Side-chain replacements in a minibinder against a TY-Chap domain protein

A phenylalanine on one of the target's strands, with acidic side chains nearby, is the landmark of this site. The target is a TY-Chap central domain-containing protein from unclassified Actinomycetes, possibly a single domain of it, and the binder is a helical 78-residue miniprotein. All structures and binding effects described here are computed, not measured.

Target sequence: MTLIPNLVEQIPGRVLELGVEELRESLREILFNLDSAVEDLADGTMRIAYNNTAVFVDVGAQALGESIVRTLVTIASPVLREVVISSPLCEWIATNGWRYVFGHVTLDAFMGIGEIEFQHRLLGEHLEADEFEASVLAVVGTADQLVETLQARFGGLRYTD

Starting binder: MEVDKSVLYRIRKKFRRGARELMEQGGSEEEKAEKAVELLRELADKEYQEEILRQASEKYNPGVFKLALEILRERQAQ

A model of the two together, with the target as the first chain:
Amino acid sequence: MTLIPNLVEQIPGRVLELGVEELRESLREILFNLDSAVEDLADGTMRIAYNNTAVFVDVGAQALGESIVRTLVTIASPVLREVVISSPLCEWIATNGWRYVFGHVTLDAFMGIGEIEFQHRLLGEHLEADEFEASVLAVVGTADQLVETLQARFGGLRYTD
Amino acid sequence: MEVDKSVLYRIRKKFRRGARELMEQGGSEEEKAEKAVELLRELADKEYQEEILRQASEKYNPGVFKLALEILRERQAQ
């Protein structure tokens, strides 16, 4: 018996790709109902602007193991860019992970400069409209609140800057 | 052509990931600069490439990314 043979059914890549496109179209309709100004970006990402941030929704196939591919929906809102990495910032990031029912704060550090996002990911195969809508609103709303709070403490630029 | 902020944001994220790997590899600054230009050619149109390298040369590593910007501009002038 393999270690986890039935945790995920092996899904042919071609079938999953068709599911990705159908799911993306369904999610776009939900986003359009939230904001008719929703945009499609060249890379297939969907975007809604909101106050001092935006929410980006990406649908794709994700390898989760050697033979396991799943549809993954990533919902992300930028918080800050060009933030100088500091011990207080890292401490804040490390200690606030428990605060959110949906999503988490990410810090992408490169050569002392950080980019901060608020992200949430969902499996697409069983995703219902109300879960997706709630997740989008939670992500963009939390990110918008964090922009002002974190910029005041740590500097950096807003997505809109 | 003016750059779209949403597209720039997405491309910069992808560039930062690839650039991290480049900077961890061995090789000369010239080799890293050429790889950075090739990475951006796959990610974005020319206007985005220049803006991303300009920002990178100011914020990250002026040796590698300034050289990459020079390479990019030289190729575009031909």

Each step makes replacements in the binder and compares the result with the working design, the best so far.

Step 1 is R10K/K59Y. Binder Arg10 contacts target Asp43, Thr45 and Phe56, while Lys59 pairs with target Glu82. Predicted affinity is higher, and both replacements are kept. Lys10 retains the Asp43 salt bridge and adds packing against Leu41; Tyr59 rests against Glu82 without a charge pair. Either could account for the gain.

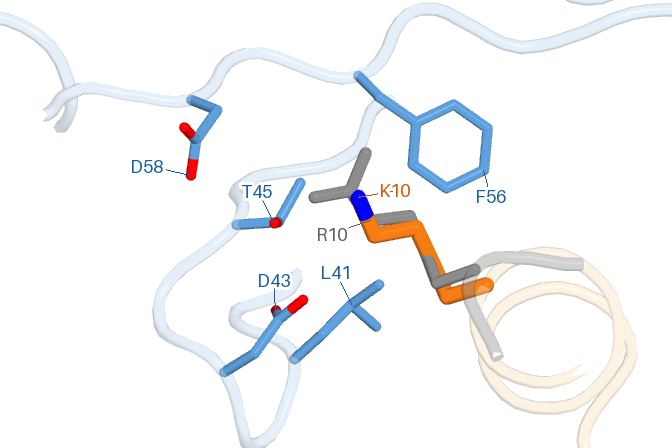
R10K beside target Leu41, Asp43, Thr45 and Phe56, with the old side chain gray, the new one orange and target residues blue. In every panel, a dashed line is a polar contact in that particular model; only those that persist from model to model count as bonds in the text.

Step 2 is R12K/N61L. Arg12 lies against target Arg81 and pairs with Glu82 and Glu115; Asn61 touches target Met111. The calculation disfavors the pair. Lys12 loses Glu115 but stays near the like-charged Arg81, and Leu61 hardly reaches Met111, so both may contribute.

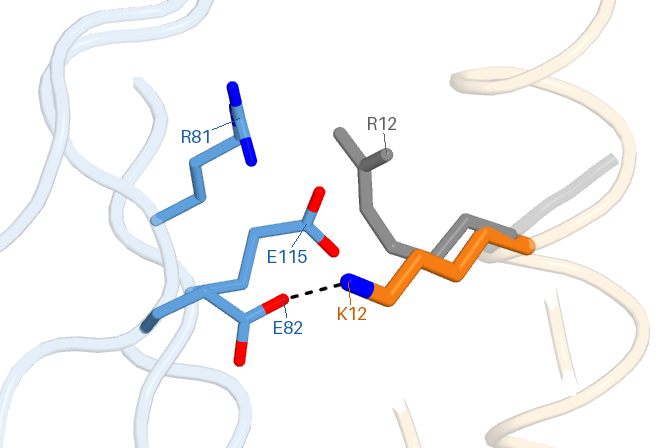
R12K with target Arg81, Glu82 and Glu115.

Step 3 is K14R/R16E. Lys14 pairs with target Asp43. Arg16 pairs with target Asp108, lies against Phe110 and Glu115, and hydrogen-bonds to the backbone. Predicted affinity is much lower. No reliable bound arrangement emerges, plausibly because Glu16 brings negative charge to an acidic patch.

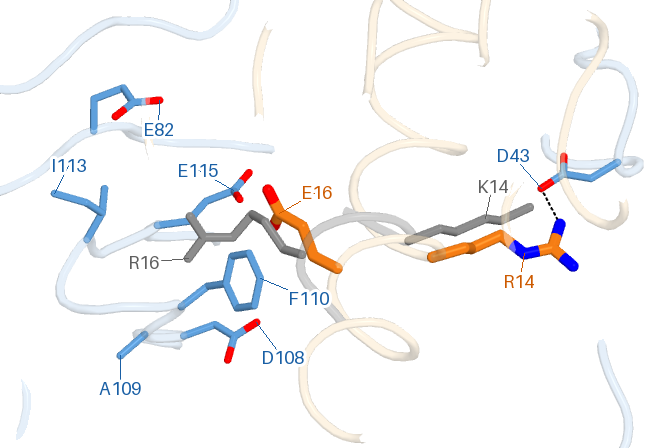
K14R/R16E with target Asp43, Asp108, Phe110 and Glu115.

Step 4, R16N/F65V, alters the same arginine and Phe65, both of which touch target Phe110. This variant is strongly disfavored by the calculation. Its placement on the target is again uncertain. Shortening both side chains probably uncovers Phe110, and asparagine cannot form a salt bridge.

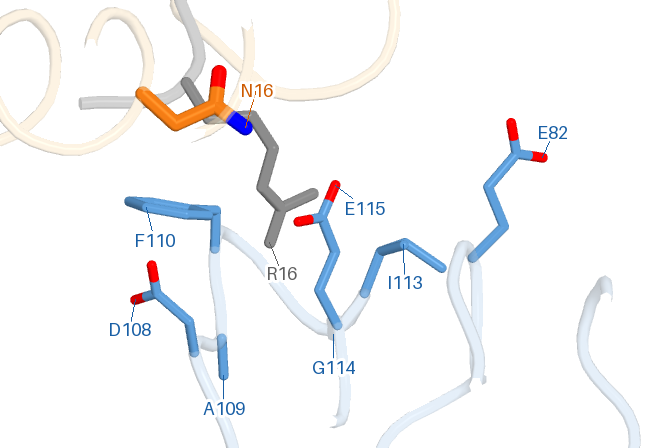
R16N with target Asp108, Phe110, Ile113 and Glu115.

Step 5 is S6A/Y59I. Ser6 sits against target Leu41, Arg47 and Phe56 and hydrogen-bonds to Arg47 and Tyr159; Tyr59 touches target Glu82. The calculation favors the pair, which joins the working design. Ala6 keeps the packing without the hydrogen bonds, and Ile59 also reaches target Ile113. Better nonpolar fit is a possible explanation.

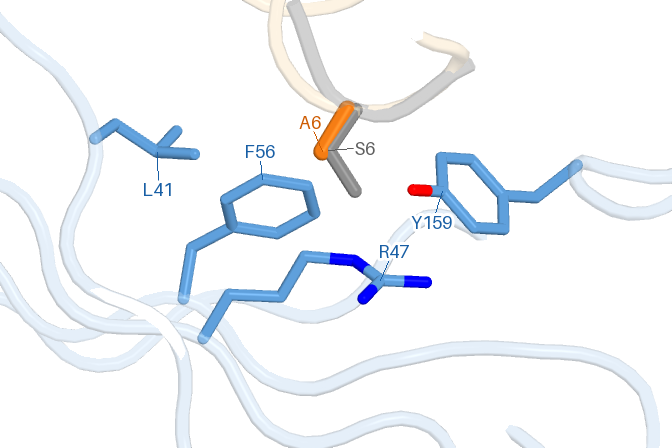
S6A with target Leu41, Arg47, Phe56 and Tyr159.

Step 6, I11L/R17E/A36L, changes residues with no lasting target contact. Predicted affinity rises, and all three are carried forward. The new side chains also stay clear of the target. Binder Phe65 gains Met111, while Arg16 regains Phe110 but loses its backbone hydrogen bonds and Arg12 loses Glu115. These mixed shifts do not explain the gain.

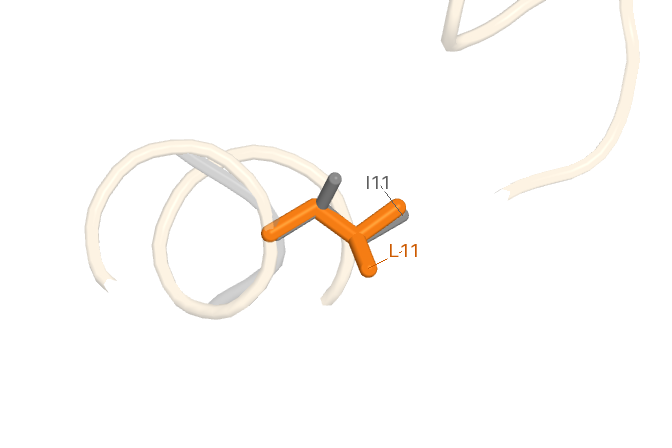
I11L, with no target residue near enough to draw.

Step 7 is Y9R/K10F. Tyr9 lies against target Phe56, Pro78 and Tyr159 and hydrogen-bonds to Glu117; Lys10 contacts target Asp43, Thr45 and Phe56. Predicted affinity falls sharply. Arg9 pairs with Glu117 but gives up Pro78 and Tyr159, Phe10 only grazes Asp43, and binder Lys14 loses its salt bridge there. New charge pairs apparently cannot offset these losses.

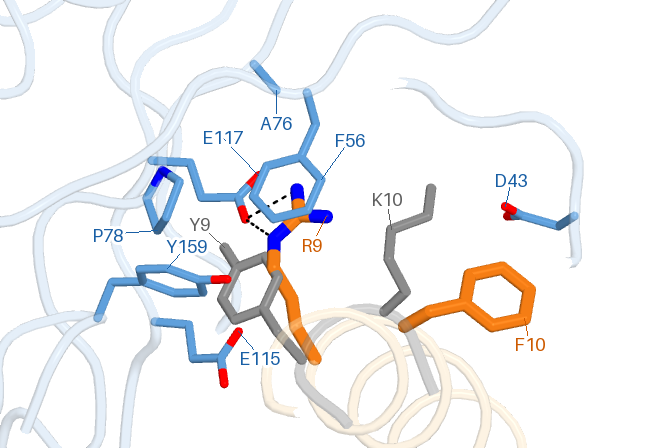
Y9R/K10F with target Asp43, Phe56, Pro78, Glu117 and Tyr159.

Step 8 is K13L/A19G/I59V. Lys13 pairs with target Glu117, Ala19 touches Phe110, and Ile59 meets Glu82 and Ile113. The result is a lower predicted affinity. Val59 keeps both neighbors, but Leu13 trades the salt bridge for packing on Glu115, and Gly19 scarcely meets Phe110. Glycine may also destabilize the helix.

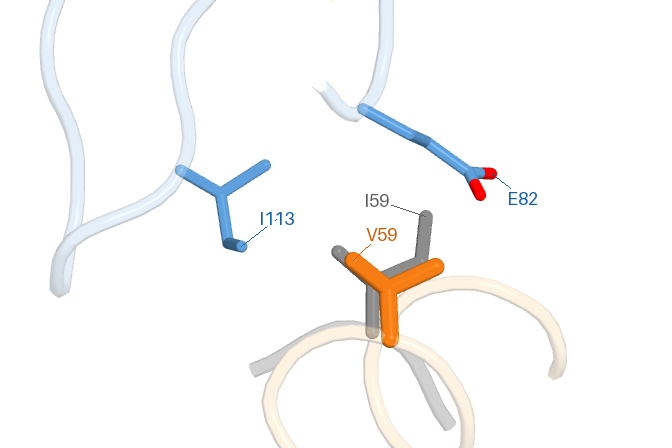
I59V with target Glu82 and Ile113.

Step 9 is R12Q/Y60A. Arg12 now sits near target Arg81 without a salt bridge, and Tyr60 covers target Phe110, Met111 and Ile113. The calculation strongly disfavors the combination. Gln12 has no lasting contact, Ala60 keeps only Met111, and binder Met23 leaves Phe110. Removing the aromatic ring is the likelier cause, though it is not tested alone.

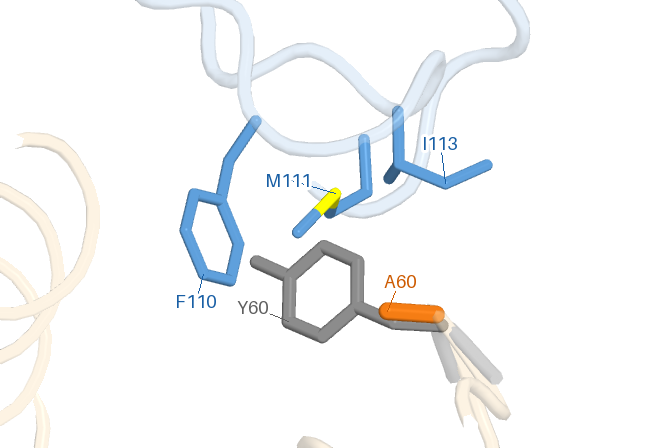
Y60A with target Phe110, Met111 and Ile113.

Step 10 is D4S/K5P. Asp4 lies near the like-charged target Glu39; Lys5 touches target Tyr159 and hydrogen-bonds to the Thr160 backbone. Predicted affinity is essentially unchanged, and the working design stands. Ser4 and Pro5 make only glancing contacts. Either this edge matters little, or relieved repulsion balances the lost interactions.

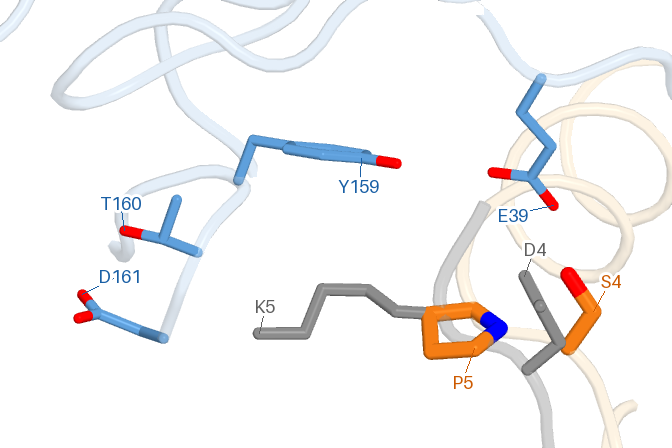
D4S/K5P with target Glu39, Tyr159 and Thr160.

Step 11, Y9M/K10I, replaces the residues that flank target Phe56 and bond to Glu117, Asp43 and Thr45. Predicted affinity is lower. Met9 and Ile10 preserve the packing but none of those polar bonds, suggesting that nonpolar bulk alone is insufficient here.

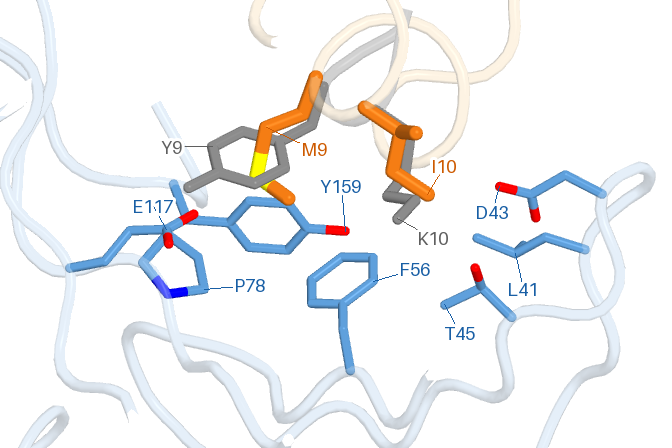
Y9M/K10I with target Asp43, Thr45, Phe56, Pro78 and Glu117.

Step 12 is A6Y/K10Y. Ala6 nestles against target Leu41, Arg47 and Phe56, and Lys10 pairs with Asp43. These replacements are disfavored by the calculation. Tyr6 touches only Tyr159, perhaps being too large for the alanine's place. Tyr10 packs broadly and hydrogen-bonds to Asp43 and Thr45, but lacks the charge.

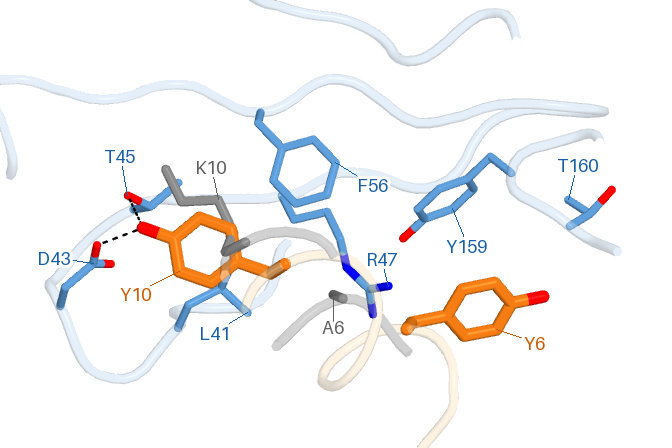
A6Y/K10Y with target Leu41, Asp43, Arg47, Phe56 and Tyr159.

Step 13 is R16Y/R20Y. Both arginines lie on target Phe110 and pair with Asp108; Arg16 also pairs with Glu115, and Arg20 bonds to the Ala109 backbone. A large drop in predicted affinity follows. The tyrosines retain only Phe110. Arginine probably suits this patch because it can both cover a ring and pair with neighboring acids.

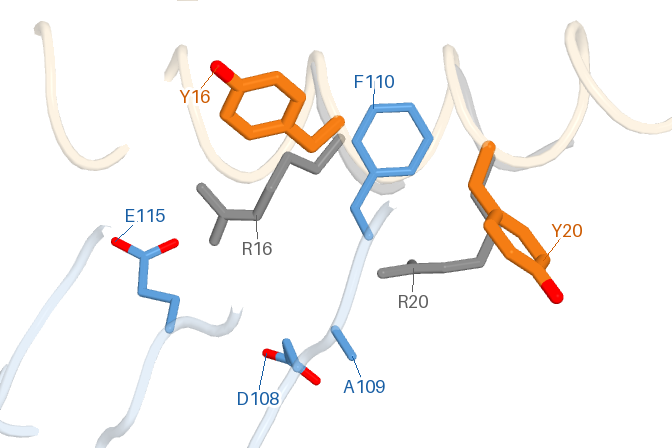
R16Y/R20Y with target Asp108, Ala109, Phe110 and Glu115.

Step 14 is A6D/K10W/I59F. Ala6 touches target Leu41, Arg47 and Phe56, Lys10 pairs with Asp43, and Ile59 meets Glu82 and Ile113. The set is heavily disfavored in the calculation. Asp6 pairs with Arg47 but approaches Glu39 and leaves Leu41 and Phe56. Trp10 only hydrogen-bonds to Asp43, binder Lys14 loses its salt bridge, and Phe59 misses Ile113. The cost may be spread across these changes.

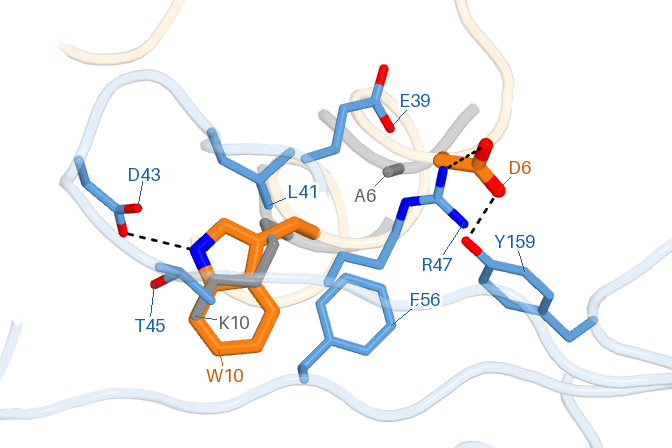
A6D/K10W with target Glu39, Leu41, Asp43, Arg47 and Phe56.

Step 15, A33G/L43N/P62V, changes binder residues that make no sustained target contact. Predicted affinity stays about level, so none is adopted. Val62 and binder Met23 reach target Met111 while Lys14 loses Asp43, changes that may be minor or may cancel.

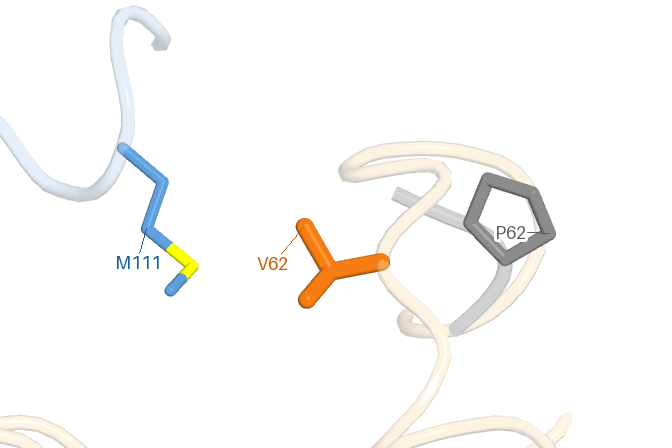
P62V with target Met111.

Step 16 is A6L/K13V. Ala6 contacts target Leu41, Arg47 and Phe56, and Lys13 pairs with Glu117. Predicted affinity is far lower. Leu6 misses Phe56, binder Lys5 loses Tyr159 and Thr160, and Val13 makes no lasting contact. The larger residue may displace the start of the helix, compounding the lost salt bridge.

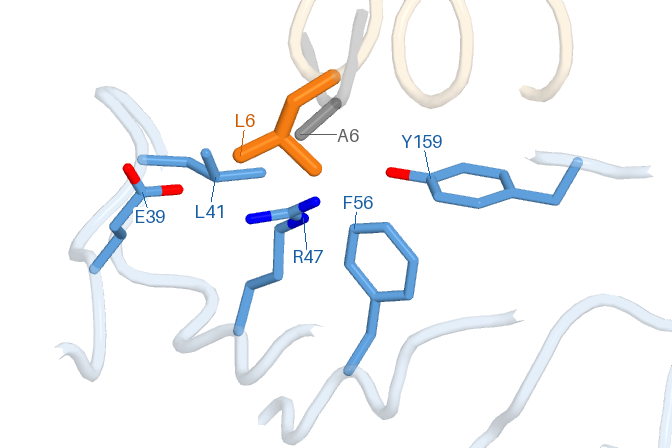
A6L with target Leu41, Arg47, Phe56 and Tyr159.

Step 17 is K10R/K32I/L69K. Lys10 contacts target Asp43, Thr45 and Phe56, whereas Lys32 and Leu69 have no steady partner on the target. The calculation shows no clear preference, and the working design is retained. Arg10 keeps those contacts and adds a salt bridge to target Asp58; Ile32 and Lys69 stay off the interface. Either basic residue therefore seems acceptable at position 10.

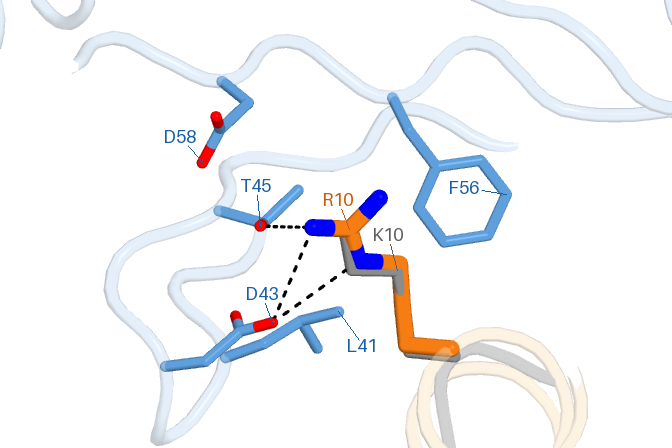
K10R with target Asp43, Thr45, Phe56 and Asp58.

The best design is that of step 6, carrying S6A/R10K/I11L/R17E/A36L/K59I. Its predicted affinity is much higher than that of the start, and its interface is modelled with confidence.

Final binder: MEVDKAVLYKLRKKFREGARELMEQGGSEEEKAEKLVELLRELADKEYQEEILRQASEIYNPGVFKLALEILRERQAQ

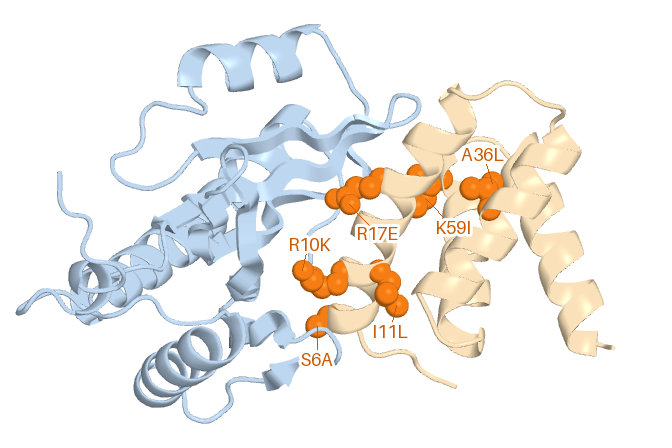
The final complex, with the target pale blue, the binder pale orange and side chains that differ from the start as orange spheres.

The predictions favor a binder that covers two aromatic patches and supplies positive charge to the acids around them, although no replacement is tested singly. Around target Phe56, they favor a small residue such as alanine at binder position 6, tyrosine at 9 to combine packing with a hydrogen bond to Glu117, and lysine or arginine at 10 for Asp43. Binder Lys13 adds a salt bridge to Glu117. Around target Phe110, they favor arginines at 16 and 20 facing Asp108, with binder Ala19, Met23, Tyr60 and Phe65 providing cover and Ile59 reaching target Ile113.

The calculation disfavors variants with bulk or negative charge at position 6, those that remove the positive charge at 10, 13 or 16, and those that shrink the aromatic residues at 60 or 65. An added salt bridge or ring does not appear to repay the loss of a side chain that provides both packing and polar bonds.